# Side-chain swaps in a minibinder against aspartate kinase

The target was aspartate kinase.

Target sequence: MAPRVKLRLLDGAYGVARLHADASIPAWADGAGFLSISRTDDELSVVCRQERIPDDVQSDIGWNCLKLQGPFAFDETGIVLSVIEPLSTNDIGIFVVSTFDGDHLLVKSKDLEKTSELLADAGHSLV

Starting binder sequence: QSKFWYYVIFTVYDKKTKKLYSSTFMTEDLKEAMEVFEKYKKEIKKNASPDYRLTVILASRKRQ

Folding the sequences together gives this model.
Amino acid sequence: MAPRVKLRLLDGAYGVARLHADASIPAWADGAGFLSISRTDDELSVVCRQERIPDDVQSDIGWNCLKLQGPFAFDETGIVLSVIEPLSTNDIGIFVVSTFDGDHLLVKSKDLEKTSELLADAGHSLV
Amino acid sequence: QSKFWYYVIFTVYDKKTKKLYSSTFMTEDLKEAMEVFEKYKKEIKKNASPDYRLTVILASRKRQ
């Protein structure tokens, strides 16, 4: 049975900040809303409400955050795939973050309407 | 259909030391990326701890 996922659009706009790979986690990252921090060999990346990112920090702003609404069984698979596959195959860039609390999908604000249409065509819904 | 690189990034944030540890996997194959992503999602559920914050990211970047 193909998953039918409800996604909730979180309030506010989000940004992706880029810091040096060996930087300490900045204090401004912590705050209300969704937060993701990751480190690669090339950068420390912070996703948060865009207004918290200082003006002198390199960032990509204008993202919307969609939370995948449960409930999902702990061992249920294919939920995230069912959501992102229609986007990726239609040239929408994907950015998904999963934590214990659940799954969040970030899309550029310019792509939100097309994302909503593609998700609906696949049987999903924004709530 | 455009081609993407898919990145799966697993991170462990140690709340006591404030240090972040990451592992990165990259592939052109969405299904392979999803398999790795789902493996890490299971690790998050399995290894819940008040001392660590675990995150897995799946992101795409168009190939040039």
């Amino acid at each position: 049975m193909a998953p039918r996922v409800k996604l909730r659009l979180l309030d506010g706009a989000y940004g992706v900040a880029r810091l040096h790979a060996d930087a300490s986690i900045p204090a401004w990252a912590d705050g209300a809303g969704f937060l993701s921090i990751s480190r690669t060999d090339d950068e420390l990346s912070v996703v948060c409400r865009q207004e918290r990112i200082p003006d002198d920090v390199q960032s990509d702003i204008g993202w919307n955050c969609l939370k995948l609404q449960g409930p999902f069984a702990f061992d249920e698979t294919g939920i995230v795939l069912s959501v992102i596959e229609p986007l990726s195959t239609n040239d929408i860039g994907i950015f998904v973050v999963s934590t214990f609390d659940g799954d969040h999908l970030l899309v550029k604000s310019k792509d939100l309407e097309k994302t909503s249409e593609l998700l609906a065509d696949a049987g999903h819904s924004l709530v | 259909q455009s081609k993407f690189w898919y990145y799966v990034i697993f991170t462990v944030y140690d709340k006591k030391t404030k240090k972040l540890y990451s592992s990165t996997f990259m592939t052109e194959d969405l299904k392979e990326a999803m398999e790795v992503f789902e493996k890490y999602k299971k690790e998050i559920k399995k290894n819940a701890s008040p001392d660590y914050r675990l995150t897995v990211i799946l992101a795409s970047r168009k190939r040039q």

All structures and binding effects described here were inferred by computation, not observed experimentally.

## 1. S22Y

Binder Ser22, in strand 2, lay against target Arg39 and hydrogen-bonded to its backbone. Computationally, the S22Y variant bound comparably to the parent sequence (the best design so far), which was kept. Tyrosine reached target Thr40 and hydrogen-bonded to Asp41, but the Arg39 hydrogen bond and binder Leu20's contact with target Ile37 disappeared. Gains and losses may have cancelled.

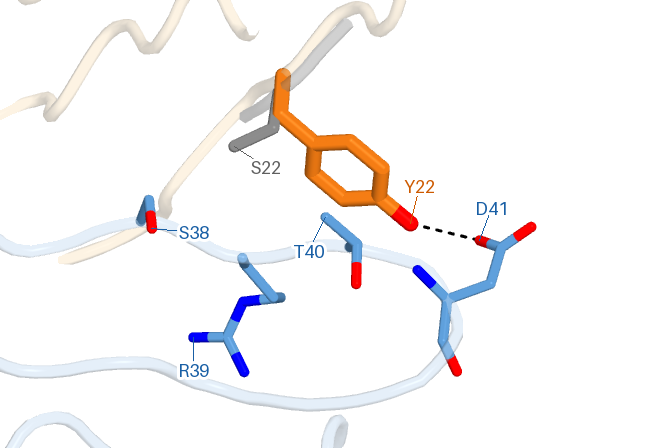
S22Y near target Arg39, Thr40 and Asp41, with the old side chain gray, the new one orange and target residues blue. Only one of the repeated predictions is pictured each time, with dashes for its possible hydrogen bonds; the discussion ignores those that don't recur across predictions.

## 2. I44Q and S60W

The binder's helical Ile44 touched target Thr99 and Phe100, while Ser60, in strand 3, paired with the backbone of target Ile94. Predicted affinity after I44Q and S60W fell sharply, and both were dropped. No reliable binding arrangement emerged. Tryptophan may have crowded the strand pairing, or glutamine weakened a nonpolar contact.

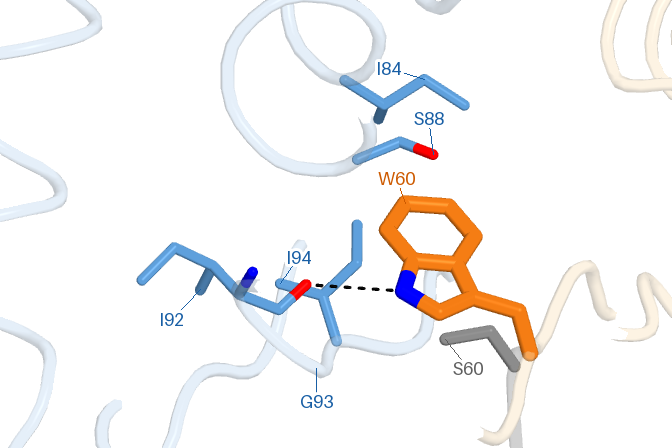
S60W near target Ser88, Gly93 and Ile94.

## 3. K41P

Binder Lys41, in the helix, touched target Ser98 and formed a salt bridge with Asp103. K41P greatly weakened predicted binding and was discarded. The complex could not be modelled with confidence. Proline offers no positive charge and tends to break helices, so it probably carried two penalties.

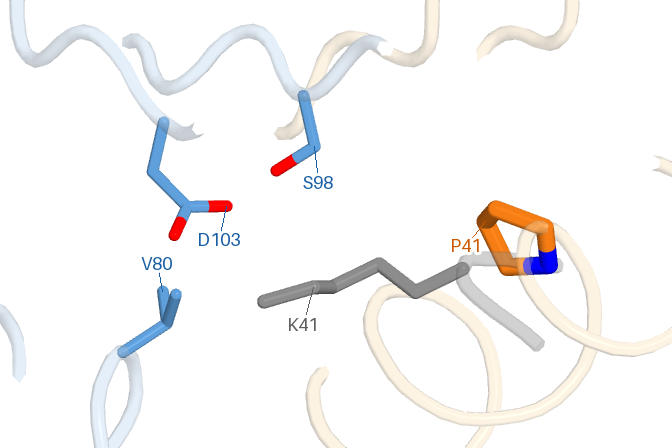
K41P, laid onto the earlier design's pose, near target Ser98 and Asp103.

## 4. Y6D and F37Y

Binder Tyr6, in strand 1, hydrogen-bonded to target Ser88 and touched Ile94. The binder's helical Phe37 met target Val80, Val96 and Ser98. The Y6D/F37Y variant's computed affinity sank far below that of the parent sequence, which stayed. Its placement was uncertain. Both swaps brought polar groups toward nonpolar side chains, and either could have been responsible.

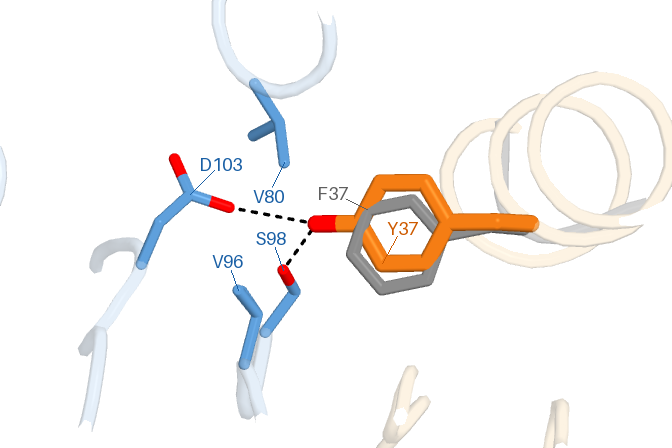
F37Y near target Val80, Val96 and Ser98.

## 5. Y6H and K18V

This variant replaced binder Tyr6, the partner of target Ser88 and Ile94, and Lys18 in strand 2, which grazed target Ile25. Our calculations indicated that Y6H with K18V disfavored complex formation, so neither was kept. His6 only brushed Ser88, Val18 found no consistent partner, and binder Ile57 and Leu58 lost hydrophobic contacts. Histidine may have been too short to replace tyrosine, though its effect was not isolated.

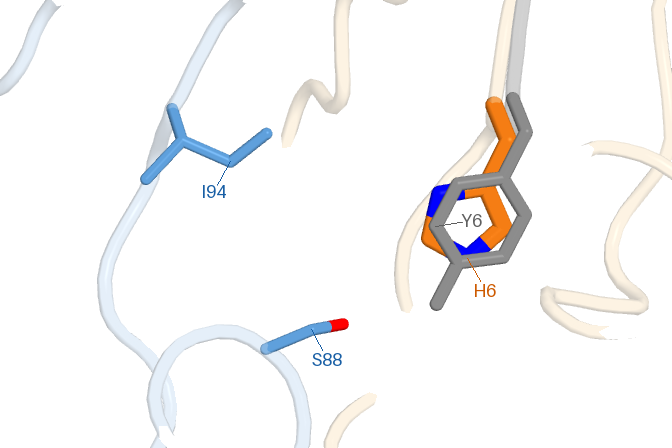
Y6H near target Ser88 and Ile94.

## 6. F37L and I44L

Along the binder helix, Phe37 spanned target Val80, Val96 and Ser98, and Ile44 met Thr99 and Phe100. The F37L/I44L variant was expected to bind less tightly than the parent sequence and was set aside. Leu44 preserved both contacts, but Leu37 reached only Val80, and binder Thr55 and Val56 lost packing against the target. Removing the broad aromatic ring seemed the likelier cause.

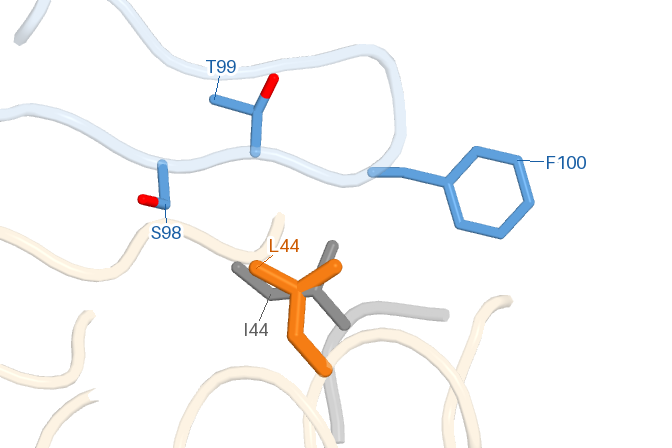
I44L near target Thr99 and Phe100.

## 7. K18Y and K45Y

Binder Lys18 lightly touched target Ile25. The binder's helical Lys45 rested against target Phe74 and hydrogen-bonded to the Phe100 backbone. Computationally, the binder carrying K18Y and K45Y bound about as well as the parent sequence, which remained. Tyr18 made no lasting contact, while Tyr45 leaned on Phe100, perhaps compensating for the lysine's lost interactions.

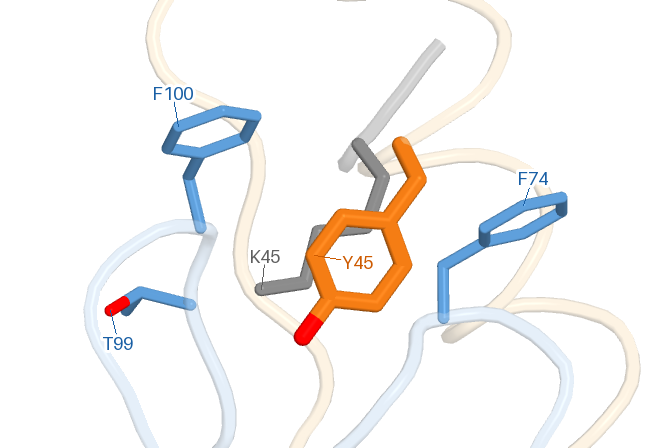
K45Y near target Phe74 and Phe100.

## 8. R53K and S60I

In binder strand 3, Arg53 had no consistent target partner, and Ser60 made two hydrogen bonds to target Ile94. Modelled affinity after R53K and S60I was greatly reduced, and the pair was rejected. Lys53 grazed target Leu35, and Ile60 kept only the backbone pairing and packing with Ile94. Binder Phe4 lost target Asp91 and Gly93, and binder Leu30 lost Glu85. A bulkier residue lacking serine's hydroxyl may have unsettled this end of the interface.

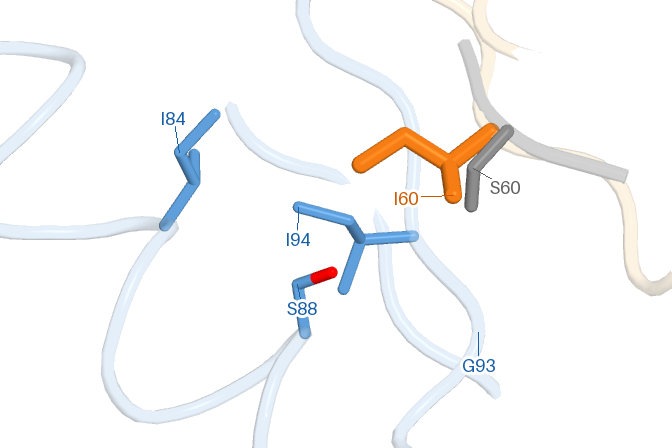
S60I near target Ser88, Gly93 and Ile94.

## 9. K41V

Binder Lys41 lay against target Ser98 and paired with Asp103. K41V severely weakened computed binding and was not retained. Valine made only marginal contact with Ser98 and no salt bridge. Together with the proline variant, this suggested that the position needed lysine's reach and charge, although valine also suits helices poorly.

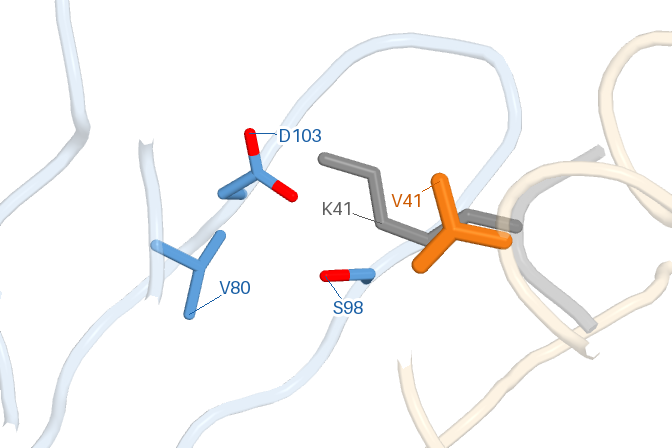
K41V near target Ser98 and Asp103.

## 10. L58E

Binder Leu58, in strand 3, sat against target Ile84 and Ile94 and shared a backbone hydrogen bond with Val96. The L58E variant's predicted affinity fell far below that of the parent sequence, which was kept. No dependable pose was found, probably because burying a carboxylate among hydrophobic side chains is costly.

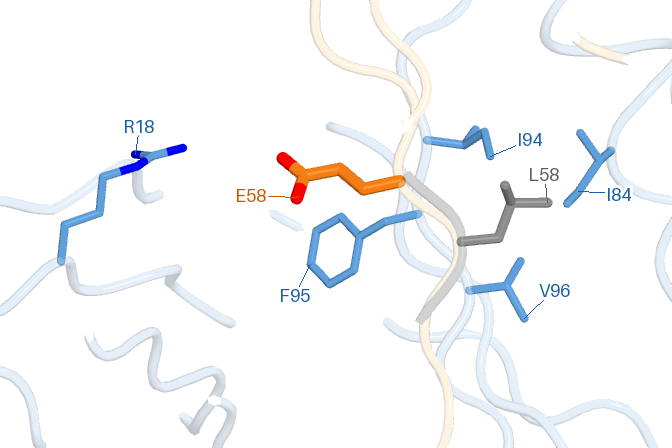
L58E near target Ile84, Ile94 and Val96.

## 11. L58I

Binder Leu58, with its contacts to target Ile84, Ile94 and Val96, was swapped for its isomer. Our calculations indicated that L58I favored complex formation, and this variant became the parent sequence. Ile58 kept the backbone bond and Ile84 contact, and packed against Val96 instead of Ile94. Binder Phe37 lost Val96, and binder Val56 lost its packing with Ser98. The contacts alone did not explain the gain, but isoleucine's preference for strands may have helped.

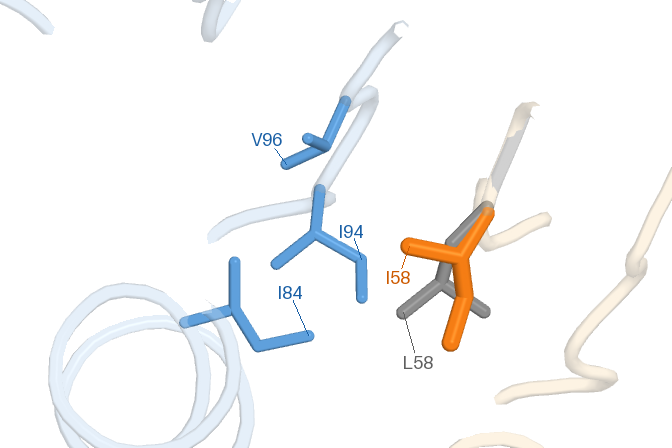
L58I near target Ile84, Ile94 and Val96.

## 12. S60H

Binder Ser60 held the target's Ile94 backbone through both its own backbone and its hydroxyl. The S60H variant was expected to bind far less tightly than the parent sequence and was dropped. It could not be placed reliably. This lone swap agreed with the tryptophan and isoleucine variants in suggesting little room beyond serine.

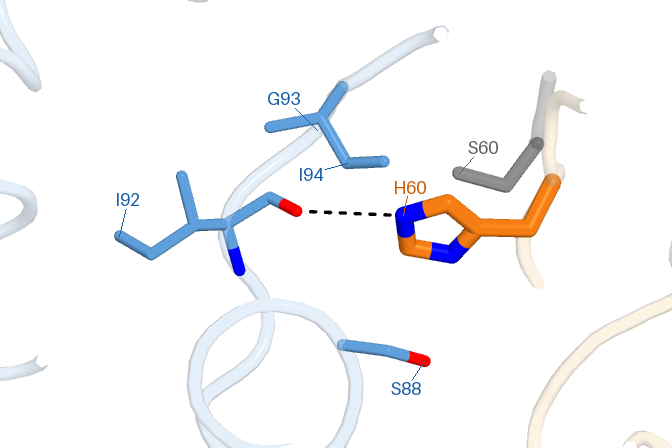
S60H near target Ser88, Gly93 and Ile94.

## 13. M34V and E38N

In the binder helix, Met34 contacted target Val80, Leu81 and Ile84, while Glu38 skimmed Thr77 and Gly78. Computationally, the M34V/E38N binder performed comparably to the parent sequence, which stayed in place. Val34 retained only Leu81, and binder Thr55 lost target Thr99. However, Asn38 hydrogen-bonded to the Thr77 backbone and binder Leu30 reached target Ile84, possibly offsetting those losses.

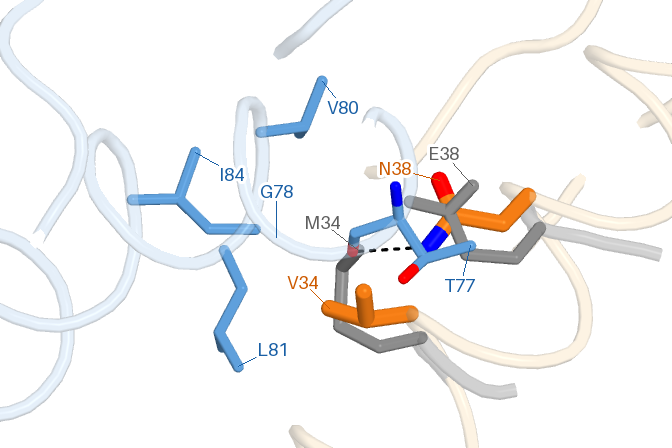
M34V and E38N near target Thr77, Val80, Leu81 and Ile84.

## 14. A48N and T55S

Binder Ala48, in a loop, touched target Phe100, and Thr55, in strand 3, touched Thr99. Predicted affinity improved after A48N and T55S, and both entered the parent sequence. Asn48 kept the Phe100 contact, Ser55 merely brushed target Ser98 and Thr99, and binder Lys45 regained its hydrogen bond to the Phe100 backbone. That bond may have helped, but neither swap could be credited alone.

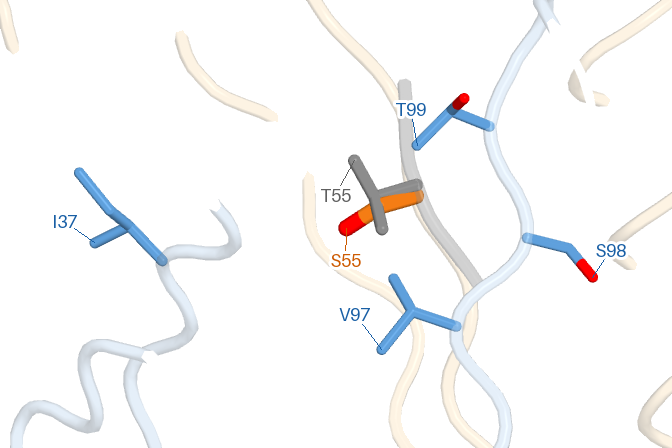
T55S near target Ser98 and Thr99.

## 15. I58R

Binder Ile58 nestled against target Ile84 and Val96 and paired with the Val96 backbone. I58R greatly weakened predicted binding and was discarded. Arginine touched target Phe95 instead, and the backbone pairing vanished. Contacts shifted widely, with binder Tyr6 losing target Ile94 and binder Tyr52 gaining a bond to the target's Ile37 backbone. As with glutamate, charge probably suited this hydrophobic site poorly.

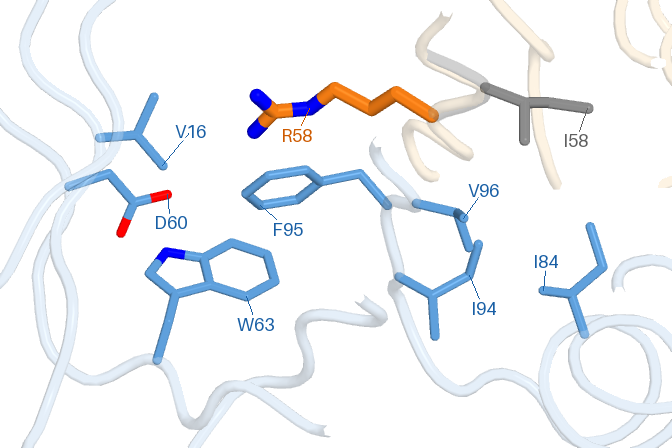
I58R near target Ile84, Phe95 and Val96.

## 16. Y13M and K31Y

Binder Tyr13, in strand 1, rested against target Ile25, while the helical Lys31 by now had no persistent target contact. The Y13M/K31Y variant's computed affinity rose above that of the parent sequence, and both swaps were kept. Tyr31 lay against target Leu81 and Glu85 and hydrogen-bonded to Glu85. Met13 only grazed Ile25, and binder Lys45 lost its Phe100 bond. Tyr31 was the likelier contributor, though it was not tested alone.

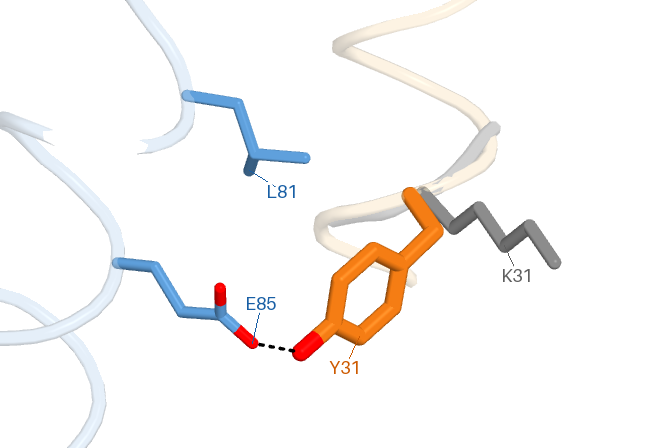
K31Y near target Leu81 and Glu85.

## What the predictions favored

The best design combined Y13M, K31Y, A48N, T55S and L58I. It was predicted to bind far better than the starting binder, with a confidently modelled interface.

Final binder sequence: QSKFWYYVIFTVMDKKTKKLYSSTFMTEDLYEAMEVFEKYKKEIKKNNSPDYRLSVIIASRKRQ

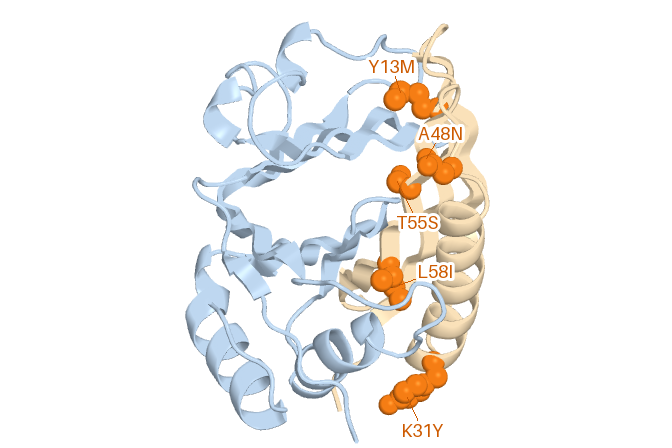
The final complex, with the target pale blue, the binder pale orange and side chains that differ from the start as orange spheres.

The predictions favored a binder strand pairing through Val56, Ile58 and Ser60 with target Ser98, Val96 and Ile94. Binder position 58 needed a hydrophobic side chain, with isoleucine preferred over leucine, and position 60 did best with small, hydrogen-bonding serine.

On the binder helix, the models favored Lys41 opposite target Asp103. Paired swaps gave weaker support for Phe37 over target Val80, Tyr31 beside Leu81 and Glu85, and a nonpolar residue at 44 near Phe100. The same caution applied to binder Tyr6, opposite target Ser88 and Ile94. Binder positions 22, 34, 38 and 45 appeared more forgiving.

The clearest things to avoid, by these predictions, were charge at binder position 58, bulk at 60, and loss of the salt-bridging lysine at 41.